Editing an antibody against V-type ATP synthase subunit F

The starting design is an antibody Fv set against a helix and neighbouring strand of V-type ATP synthase subunit F from a Patescibacteria bacterium. Every structure and binding effect here comes from computation, not experiment.

Target sequence: MKTYHIAILGSKDAILGFKAIGVKPVSVTSKTEMLEKLEKLCDSGEYAVLLITEDFFAQGKDEVFELSKRPLPAIIPIPSHRGSEGLGQEKIKRIVEQAVGSDILDK

Starting design: VH: EVQLVESGGGLVQPKGSLKLSCATSGFTFSDYAMHWVRQAPGKDLEWVARIRSKAKSYATYYAASVKDRITISRDDSQSMLYLEMNSLRSEDTAMYYCVRTLKKNDSGILAFWGQGTTLTVSS VL: EIQMTQTTSSLSASLGDRVTISCRASQDVLIFLNWYQQQPDGAVKLLIYYTKNLASGVPSRFSGSGSGTDYSLTITNLEQEDIATYFCQQDLNLPLTFGGGTKLEIK

Backbone model:
């Protein structure tokens, strides 16, 4: 059985907390960098889920949509919590589980 | 079948200029990003520059060590890659390789390498 | 930029041996780690891309492994044509960067 990884693309400050639950943080600073790394991650075949922070998702919506037509990976914008600055570990796990199933986080 | 042939190397004086060429064949040149990589005698491989495919608007990227002195360019109609170098320094002495990526449009997987052409900057 | 380190600059081995060449990145390269063989005449060939994938025409006695910052190239049943210098390279971030190389000699 192949083990898949999960990554999140976004600004460094927005994604650092995801490392604690086994999600690989991928720092990006521009739309161009985000799209280049997103395509590379998709092409690698090593990822089941790619999370993107909403600010970068919005910048590249059309290009992200084209990449999301693939059966894998699932490309998911991170839900916004405007009154809370961070997502708890359980909320992050639930987001991933809802997208791809509970066993994808198996280490 | 994929062929990459560099030319234009030689001996130049410091602060001189030189233009390297790479003739390519055996693939649809306009679909691929192209790179230059160099290696000083007895030293590490050093990435120099990338020019992206037509689909990526020919965007260029340069290593910091060569930025503002070197221009990567391509002519898709002739399947040619170029590296124009100005204000040459002794540390630019190296074998220069023309490189095609494995995948169309962009990657850092440097799959096909030419035989290289030597640039020597006299001291 | 990401610095790549190959601490072993040269290695001697006998025909038929198994050898392992190590490569360390200054930060997580997310499996985007490639291996190259450079012949004594200067010719360079891609061996392995994305940590473990053999390039076309590369014998199965070559294999790659690793994750995070630590990666390895393994050659089994060493043959005379394997006399070469081996470089690792990351392709997560520009500039692309190479290790210092490991020269393999047959004693």
């Amino acid at each position: 059985m192949k083990t898949y990884h999960i990554a999140i693309l976004g600004s460094k400050d927005a994604i650092l907390g995801f490392k604690a639950i086994g999600v690989k943080p991928v720092s990006v600073t521009s739309k161009t960098e985000m799209l280049e790394k997103l395509e590379k991650l998709c092409d690698s075949g090593e990822y089941a889920v790619l999370l993107i922070t909403e600010d970068f998702f919005a910048q590249g919506k059309d290009e992200v949509f084209e990449l999301s037509k693939r059966p894998l990976p699932a490309i998911i914008p991170i839900p916004s919590h405007r009154g809370s600055e961070g997502l708890g570990q359980e909320k992050i796990k639930r987001i991933v589980e809802q997208a791809v199933g509970s066993d994808i986080l198996d280490k | 079948e994929v062929q990459l042939v560099e030319s234009g190397g030689g001996l130049v004086q410091p602060k001189g200029s030189l233009k390297l060429s790479c003739a390519t064949s055996g693939f649809t040149f306009s679909d691929y990003a192209m790179h230059w990589v160099r290696q000083a005698p007895g030293k590490d491989l050093e990435w120099v520059a990338r020019i992206r495919s037509k689909a990526k608007s020919y965007a260029t990227y340069y290593a910091a060590s060569v930025k503002d002195r070197i221009t990567i360019s391509r002519d898709d109609s002739q399947s040619m890659l170029y590296l124009e170098m100005n204000s040459l320094r002794s540390e630019d002495t190296a074998m220069y390789y023309c490189v095609r990526t494995l995948k169309k449009n962009d990657s850092g997987i440097l799959a096909f390498w030419g035989q290289g052409t030597t640039l020597t900057v006299s001291s | 930029e990401i610095q790549m380190t190959q601490t072993t600059s040269s290695l001697s081995a006998s025909l038929g041996d198994r050898v392992t060449i190590s490569c360390r990145a200054s930060q997580d390269v997310l499996i985007f780690l490639n291996w190259y063989q450079q012949q004594p005449d200067g010719a360079v060939k891609l061996l392995i891309y994305y940590t473990k994938n053999l390039a076309s025409g590369v014998p199965s006695r070559f294999s790659g492994s690793g994750s995070g910052t630590d990666y390895s190239l393994t050659i089994t049943n060493l043959e005379q044509e394997d006399i070469a210098t081996y470089f690792c390279q990351q392709d997560l971030n520009l500039p692309l960067t190479f290790g210092g190389g490991t020269k393999l000699e047959i004693k």

Heavy-chain residues carry H:, light-chain residues carry L:, and unprefixed residues are the target's. Numbering is sequential along each chain.

Along the helix, H:Arg50 and H:Lys56 form salt bridges with Glu36 and Glu39, and H:Lys103 hydrogen-bonds to the Asp43 backbone. L:Asn93 hydrogen-bonds to Lys37, L:Asp91 pairs with Lys40, L:Phe32 lies against Lys40, Leu41 and Ser44, and L:Tyr50 also meets Ser44. On the strand, L:Asp28 pairs with Lys24, while L:Leu30 covers Lys24 and Val26. L:Ile31 and L:Lys52 reach Glu46 in a loop. This design is our first running best.

1. Could L:p.Asp28Glu + L:p.Phe32Glu cost the binder some of its grip? Yes, the predicted grip loosens greatly, and no reliable pose emerges. In CDR-L1, the first edit lengthens the acid facing Lys24, while the second puts a charge where a ring covers Leu41. Burying that charge may be costly, but the edits cannot be separated.

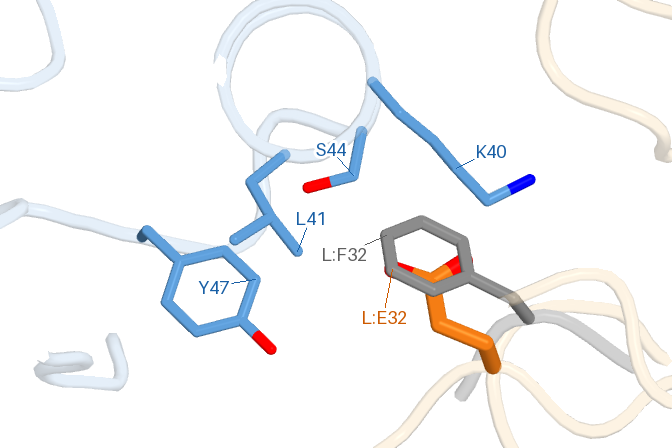
L:p.Phe32Glu near Lys40, Leu41, Ser44 and Tyr47, with the old side chain gray, the new one orange and target residues blue. Only one of the repeated predictions is pictured each time, with dashes for its possible hydrogen bonds; the description keeps to bonds found in a majority of the models.

2. Would H:p.Lys56Arg + L:p.Leu92Arg be preferred over the running best? No, the running best is predicted to bind far better, and the variant's placement is uncertain. The CDR-H2 edit keeps a positive charge for Glu39. The CDR-L3 edit adds one where leucine grazes Lys37 and Lys40, which could repel it.

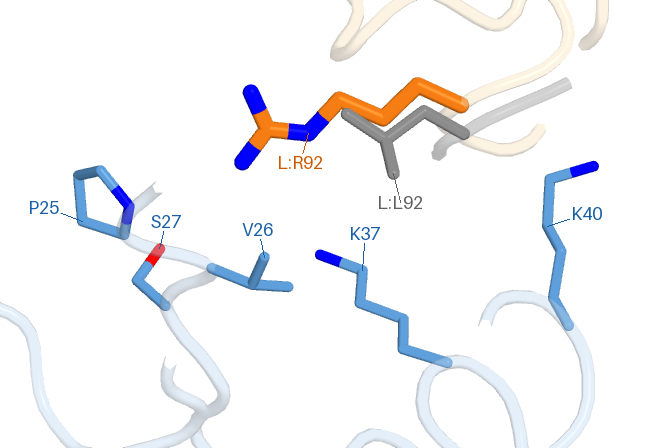
L:p.Leu92Arg with Pro25, Val26, Ser27, Lys37 and Lys40.

3. If we swap in H:p.Lys56Asp + L:p.Asp28Lys, does the binder hold on any differently? Yes, it is predicted to lose much of its hold, with no dependable pose. Both edits reverse a salt-bridging charge, so the old arrangement would set acid against Glu39 and lysine against Lys24. Repulsion is a plausible cause.

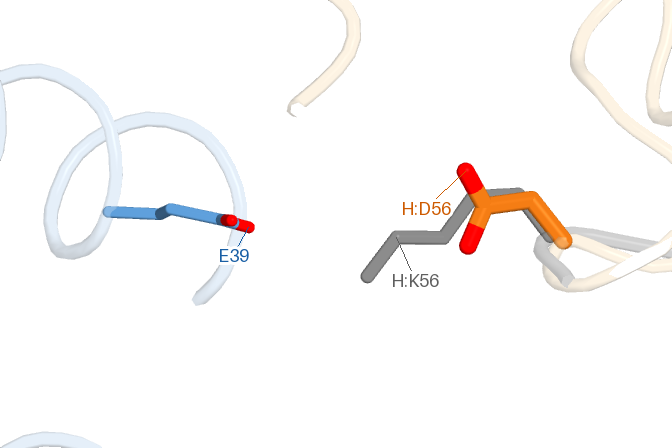
H:p.Lys56Asp beside Glu39, overlaid on the earlier design's pose.

4. What's the verdict on L:p.Asp28Trp + L:p.Phe32Ser? Unfavourable, with far weaker predicted binding and no settled pose. Tryptophan cannot form a salt bridge with Lys24, and serine is probably too small to cover Lys40, Leu41 and Ser44. Either loss could matter.

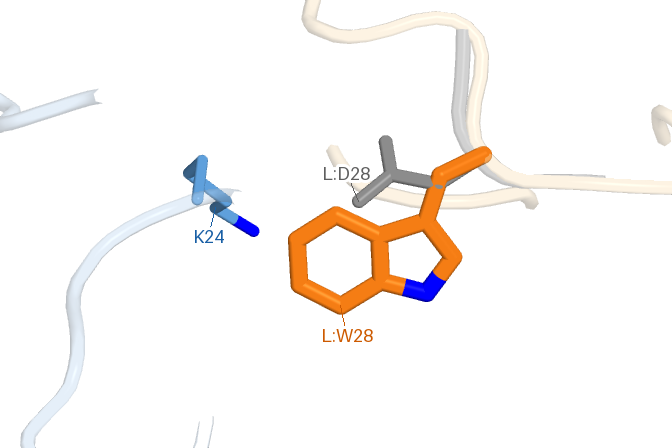
L:p.Asp28Trp beside Lys24, overlaid on the earlier design's pose.

5. Does H:p.Arg50Val + L:p.Tyr50Val gain or lose affinity compared with the running best? It loses a great deal of predicted affinity, and its position is unresolved. Short valines replace both the CDR-H2 charge that pairs with Glu36 and the CDR-L2 ring resting on Ser44, likely removing two supports along the helix.

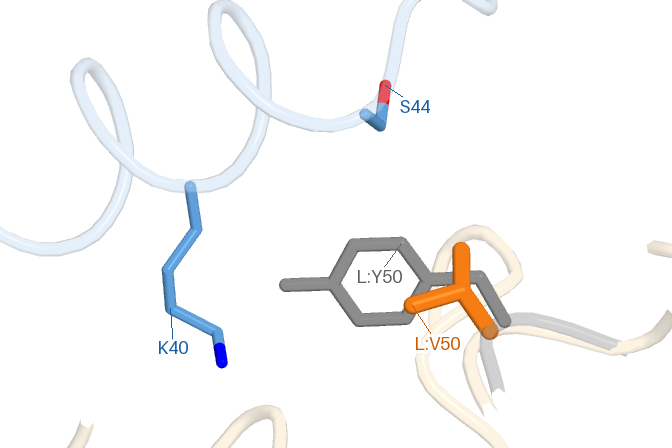
L:p.Tyr50Val with Lys40 and Ser44.

6. Does L:p.Phe32Met cost us anything in binding? Yes, much of the predicted binding is lost, along with any trustworthy pose. This lone edit shows that L:Phe32 matters in its own right. Methionine is also hydrophobic, so the patch at Lys40, Leu41 and Ser44 seems to need phenylalanine's flat, rigid shape.

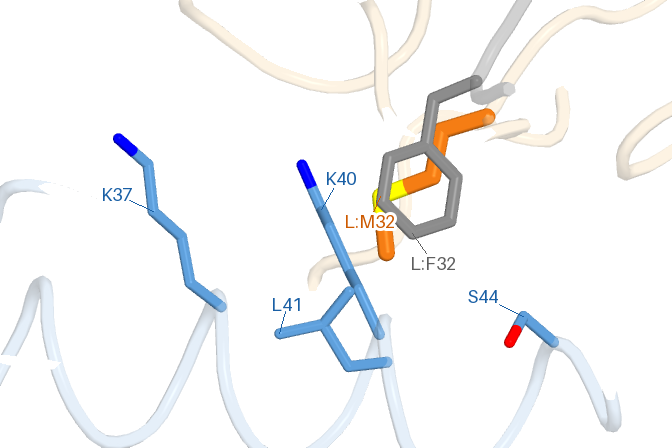
L:p.Phe32Met with Lys37, Lys40, Leu41 and Ser44.

7. Could H:p.Arg50Lys + L:p.Phe32Gln weaken the grip? Yes, the modelled grip loosens sharply, leaving the pose in doubt. Lysine keeps the charge facing Glu36, though with less reach. Glutamine removes the ring over Leu41, which, given the methionine result, could be enough by itself.

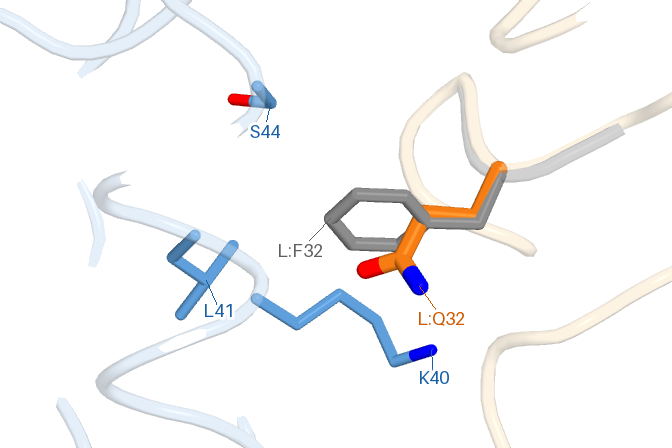
L:p.Phe32Gln near Lys40, Leu41 and Ser44, overlaid on the earlier design's pose.

8. Would H:p.Lys103Gly + H:p.Ala111Glu engage the target better than the running best? No, the running best is expected to bind far better, and the variant finds no convincing pose. Glycine removes the side chain reaching toward Asp43 and may loosen CDR-H3. H:Ala111 has no stable target contact, so any harm from glutamate there may be indirect.

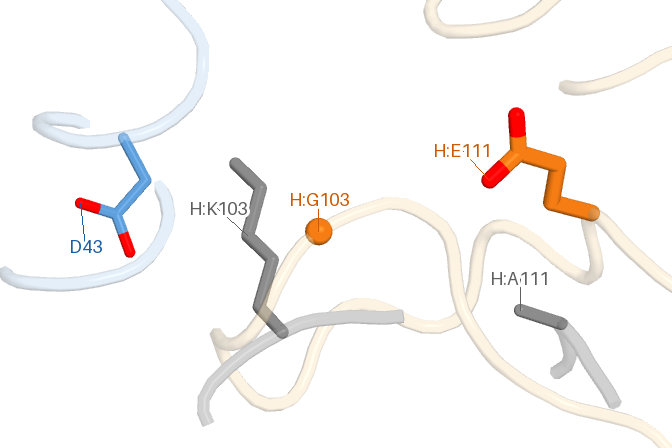
H:p.Lys103Gly + H:p.Ala111Glu, with Asp43.

9. With H:p.Lys104Gly + L:p.Phe32Tyr swapped in, does the hold change? Yes, the predicted hold is far weaker, and the pose is unreliable. H:Lys104 makes no lasting target contact, and tyrosine adds just a hydroxyl to the ring over Leu41. That hydroxyl may fit poorly, or glycine may unsettle CDR-H3; the pair cannot tell us which.

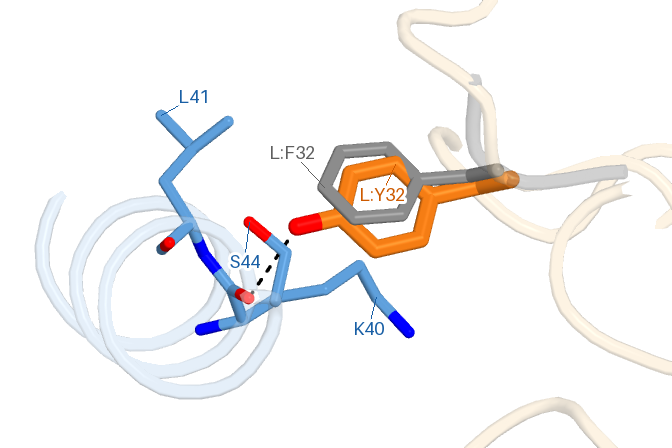
L:p.Phe32Tyr with Lys40, Leu41 and Ser44.

10. How does H:p.Arg50Tyr + H:p.Lys56Arg fare? Unfavourably, with weaker predicted binding. H:Arg56 keeps the salt bridge to Glu39, but H:Tyr50 makes no consistent contact, and the bridge from that position to Glu36 disappears. H:Tyr61 gains a hydrogen bond to Glu36, apparently too little to compensate.

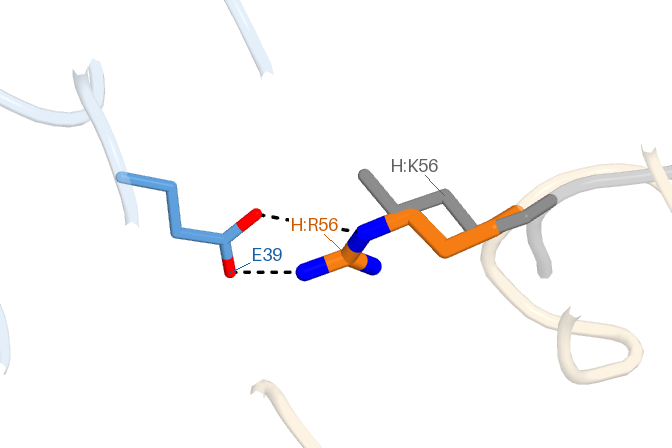
H:p.Lys56Arg beside Glu39.

11. Is affinity gained or lost with H:p.Lys103His + H:p.Asp106Asn? Predicted affinity is lost. The shorter, largely neutral histidine drops the hydrogen bond to the Asp43 backbone. H:Asn106 only brushes Asp43, where the aspartate had no regular target contact. As with glycine, losing lysine's reach and charge is a likely contributor.

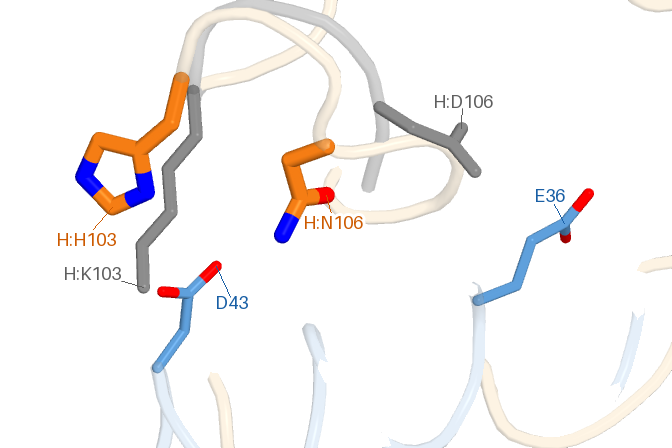
H:p.Lys103His + H:p.Asp106Asn with Glu36 and Asp43.

12. Is there a binding cost to L:p.Leu92Lys? Yes, a large predicted one, and no pose can be trusted. Leucine makes only light contact with Lys37 and Lys40, yet this single edit suffices. Together with the arginine in candidate 2, it suggests that positive charge is unwelcome beside those lysines.

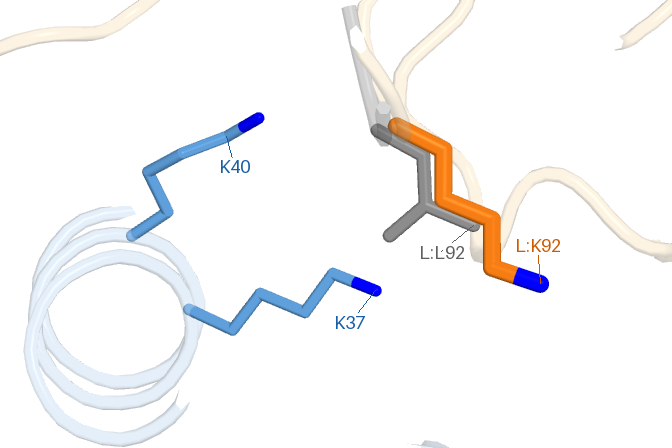
L:p.Leu92Lys with Lys37 and Lys40.

13. Could L:p.Ile31Val cost the binder some grip? No, the predicted grip tightens, and this becomes the running best. Valine is one carbon smaller and rests against Glu46 just as isoleucine does. The contacts do not explain the gain.

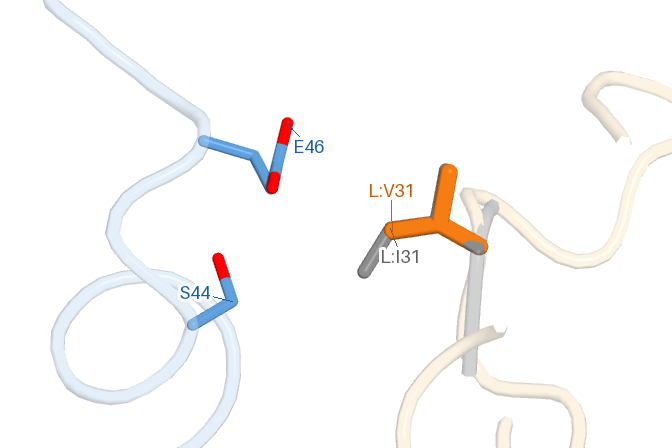
L:p.Ile31Val with Ser44 and Glu46.

14. Would H:p.Ser107Glu + L:p.Asn53Lys be preferred over the running best? Yes, it is predicted to bind better, and both edits carry forward. L:Lys53 lightly reaches Ser44 and Glu46, where asparagine had no stable contact. H:Glu107 trades serine's glancing contact with Lys40 for an awkward place near the like-charged Glu36. Meanwhile, H:Asp106 gains packing and a salt bridge with Lys40, and H:Lys103 recovers its bond to the Asp43 backbone. These gains may outweigh three lost contacts: H:Arg52 with Glu36, L:Leu30 with Val26, and L:Phe32 with Ser44. Neither edit can claim the credit alone.

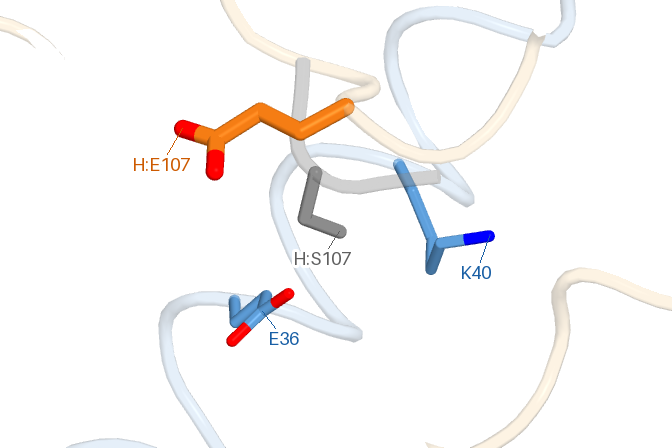
H:p.Ser107Glu with Glu36 and Lys40.

15. If we swap in H:p.Asp106Val + L:p.Leu30His, does the binder hold on differently? Yes, it holds better in the prediction and becomes the running best. H:Val106 gives up the salt bridge to Lys40 but nestles against Lys40 and Asp43. L:His30 leaves Lys24, lies against Val26 and hydrogen-bonds to the Pro25 backbone, which leucine's side chain cannot do. H:Arg52 regains its bridge to Glu36, and H:Glu107 no longer crowds that acid. H:Lys103 exchanges its backbone bond for packing on Asp43, and H:Lys56 loses Glu39. A closer overall fit seems to repay the lost salt bridges, though each edit's share is unknown.

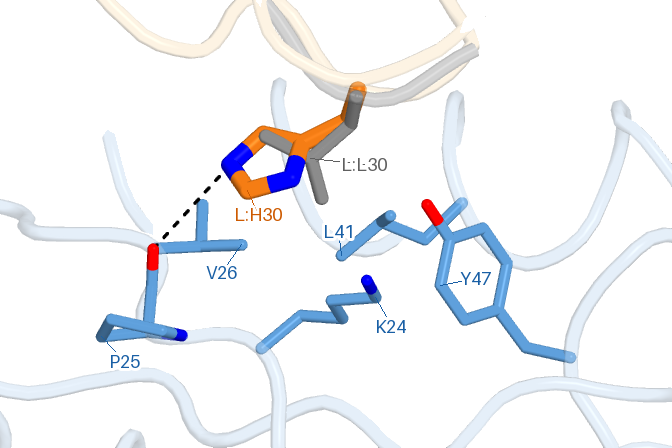
L:p.Leu30His with Lys24, Pro25, Val26, Leu41 and Tyr47.

16. What's the verdict on H:p.Arg52Asn + L:p.His30Ile? Unfavourable: predicted binding weakens. H:Asn52 loses touch with Glu36, H:Arg50 also loses its bridge there, and H:Glu107 returns close to that acid, albeit with a backbone hydrogen bond. L:Ile30 contacts Lys24, Val26 and Tyr47 but lacks the bond to Pro25. H:Val106 and L:Tyr50 also lose contacts with Asp43. The extra packing apparently cannot replace these interactions.

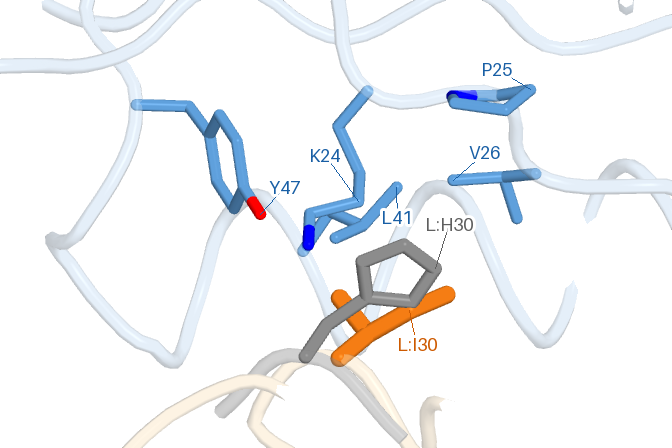
L:p.His30Ile with Lys24, Pro25, Val26, Leu41 and Tyr47.

17. Does L:p.Phe32Gln + L:p.Lys53Tyr gain or lose affinity? It loses heavily in the prediction, with no credible pose. Glutamine again removes the ring from Lys40 and Leu41, while tyrosine replaces a lysine that now hydrogen-bonds to the Ser44 backbone. Losing the ring could suffice, so we learn little about L:Tyr53.

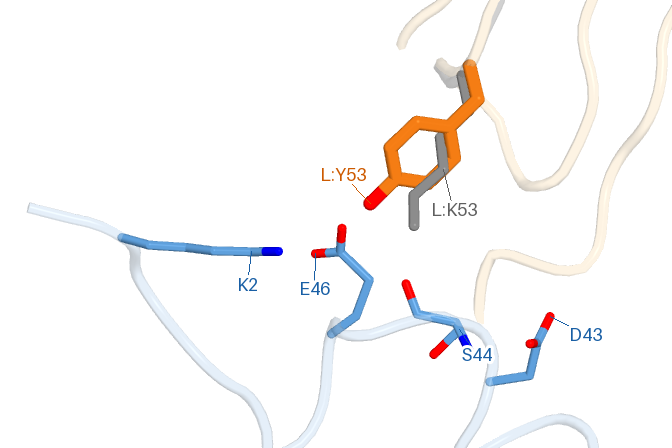
L:p.Lys53Tyr near Lys2, Asp43, Ser44 and Glu46, overlaid on the earlier design's pose.

18. Does L:p.Phe32Leu + L:p.Tyr50Arg cost us anything? Yes, predicted binding falls steeply. Leucine still meets Lys40 and Leu41, though perhaps less snugly. Arginine gives up tyrosine's hydrogen bond to Asp43 and its packing on Asp43 and Ser44, lying against the like-charged Lys40 instead. H:Lys103 loses its packing and salt bridge with Asp43, and H:Glu107 nears Glu36. New bonds from L:Asp28 to Lys24 and L:His30 to Tyr47 seem a poor exchange.

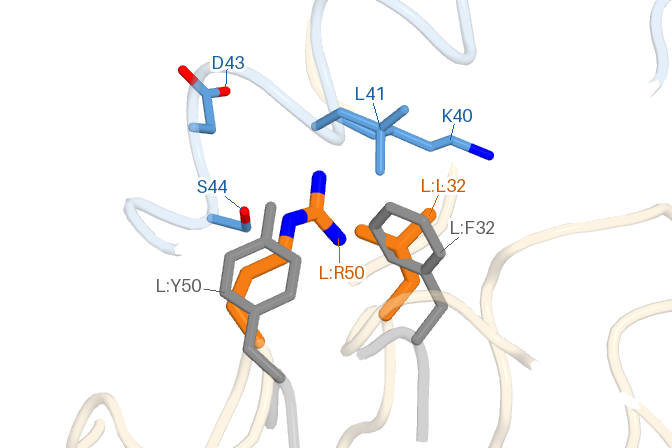
L:p.Phe32Leu + L:p.Tyr50Arg with Lys40, Leu41, Asp43 and Ser44.

The overall best is candidate 15, which carries H:p.Asp106Val + H:p.Ser107Glu + L:p.Leu30His + L:p.Ile31Val + L:p.Asn53Lys. It is predicted to bind far better than the starting design, and its interface is modelled with confidence.

Final design: VH: EVQLVESGGGLVQPKGSLKLSCATSGFTFSDYAMHWVRQAPGKDLEWVARIRSKAKSYATYYAASVKDRITISRDDSQSMLYLEMNSLRSEDTAMYYCVRTLKKNVEGILAFWGQGTTLTVSS VL: EIQMTQTTSSLSASLGDRVTISCRASQDVHVFLNWYQQQPDGAVKLLIYYTKKLASGVPSRFSGSGSGTDYSLTITNLEQEDIATYFCQQDLNLPLTFGGGTKLEIK

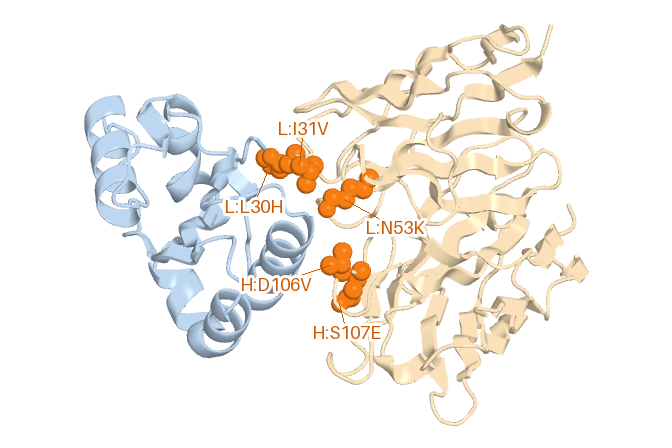
The final complex, with the target pale blue, the binder pale orange and side chains that differ from the start as orange spheres.

What does this target want from a binder? The predictions favor L:Phe32 over Lys40 and Leu41, with L:Tyr50 beside it at Asp43 and Ser44. They favor long, positive side chains facing the acids: H:Arg50 and H:Arg52 at Glu36, H:Lys103 at Asp43, and L:Lys52 at Glu46. Near Lys37 and Lys40, the favored design uses uncharged L:Leu92 and H:Val106, with hydrogen bonds from L:Asn93 and the backbones of L:Asp91 and L:Leu92. At the rim, compact L:Val31 suits Glu46 and Tyr47, while L:His30 and L:Lys53 bond to the backbone at Pro25 and Ser44, although those two appear only in paired edits.

The predictions most clearly disfavor replacing L:Phe32 or putting a positive charge at L:92. With less certainty, they argue against removing L:Tyr50 or the charges facing Glu36 and Asp43. Not every salt bridge needs preserving, however: the favored design does without those to Glu39 and Lys24.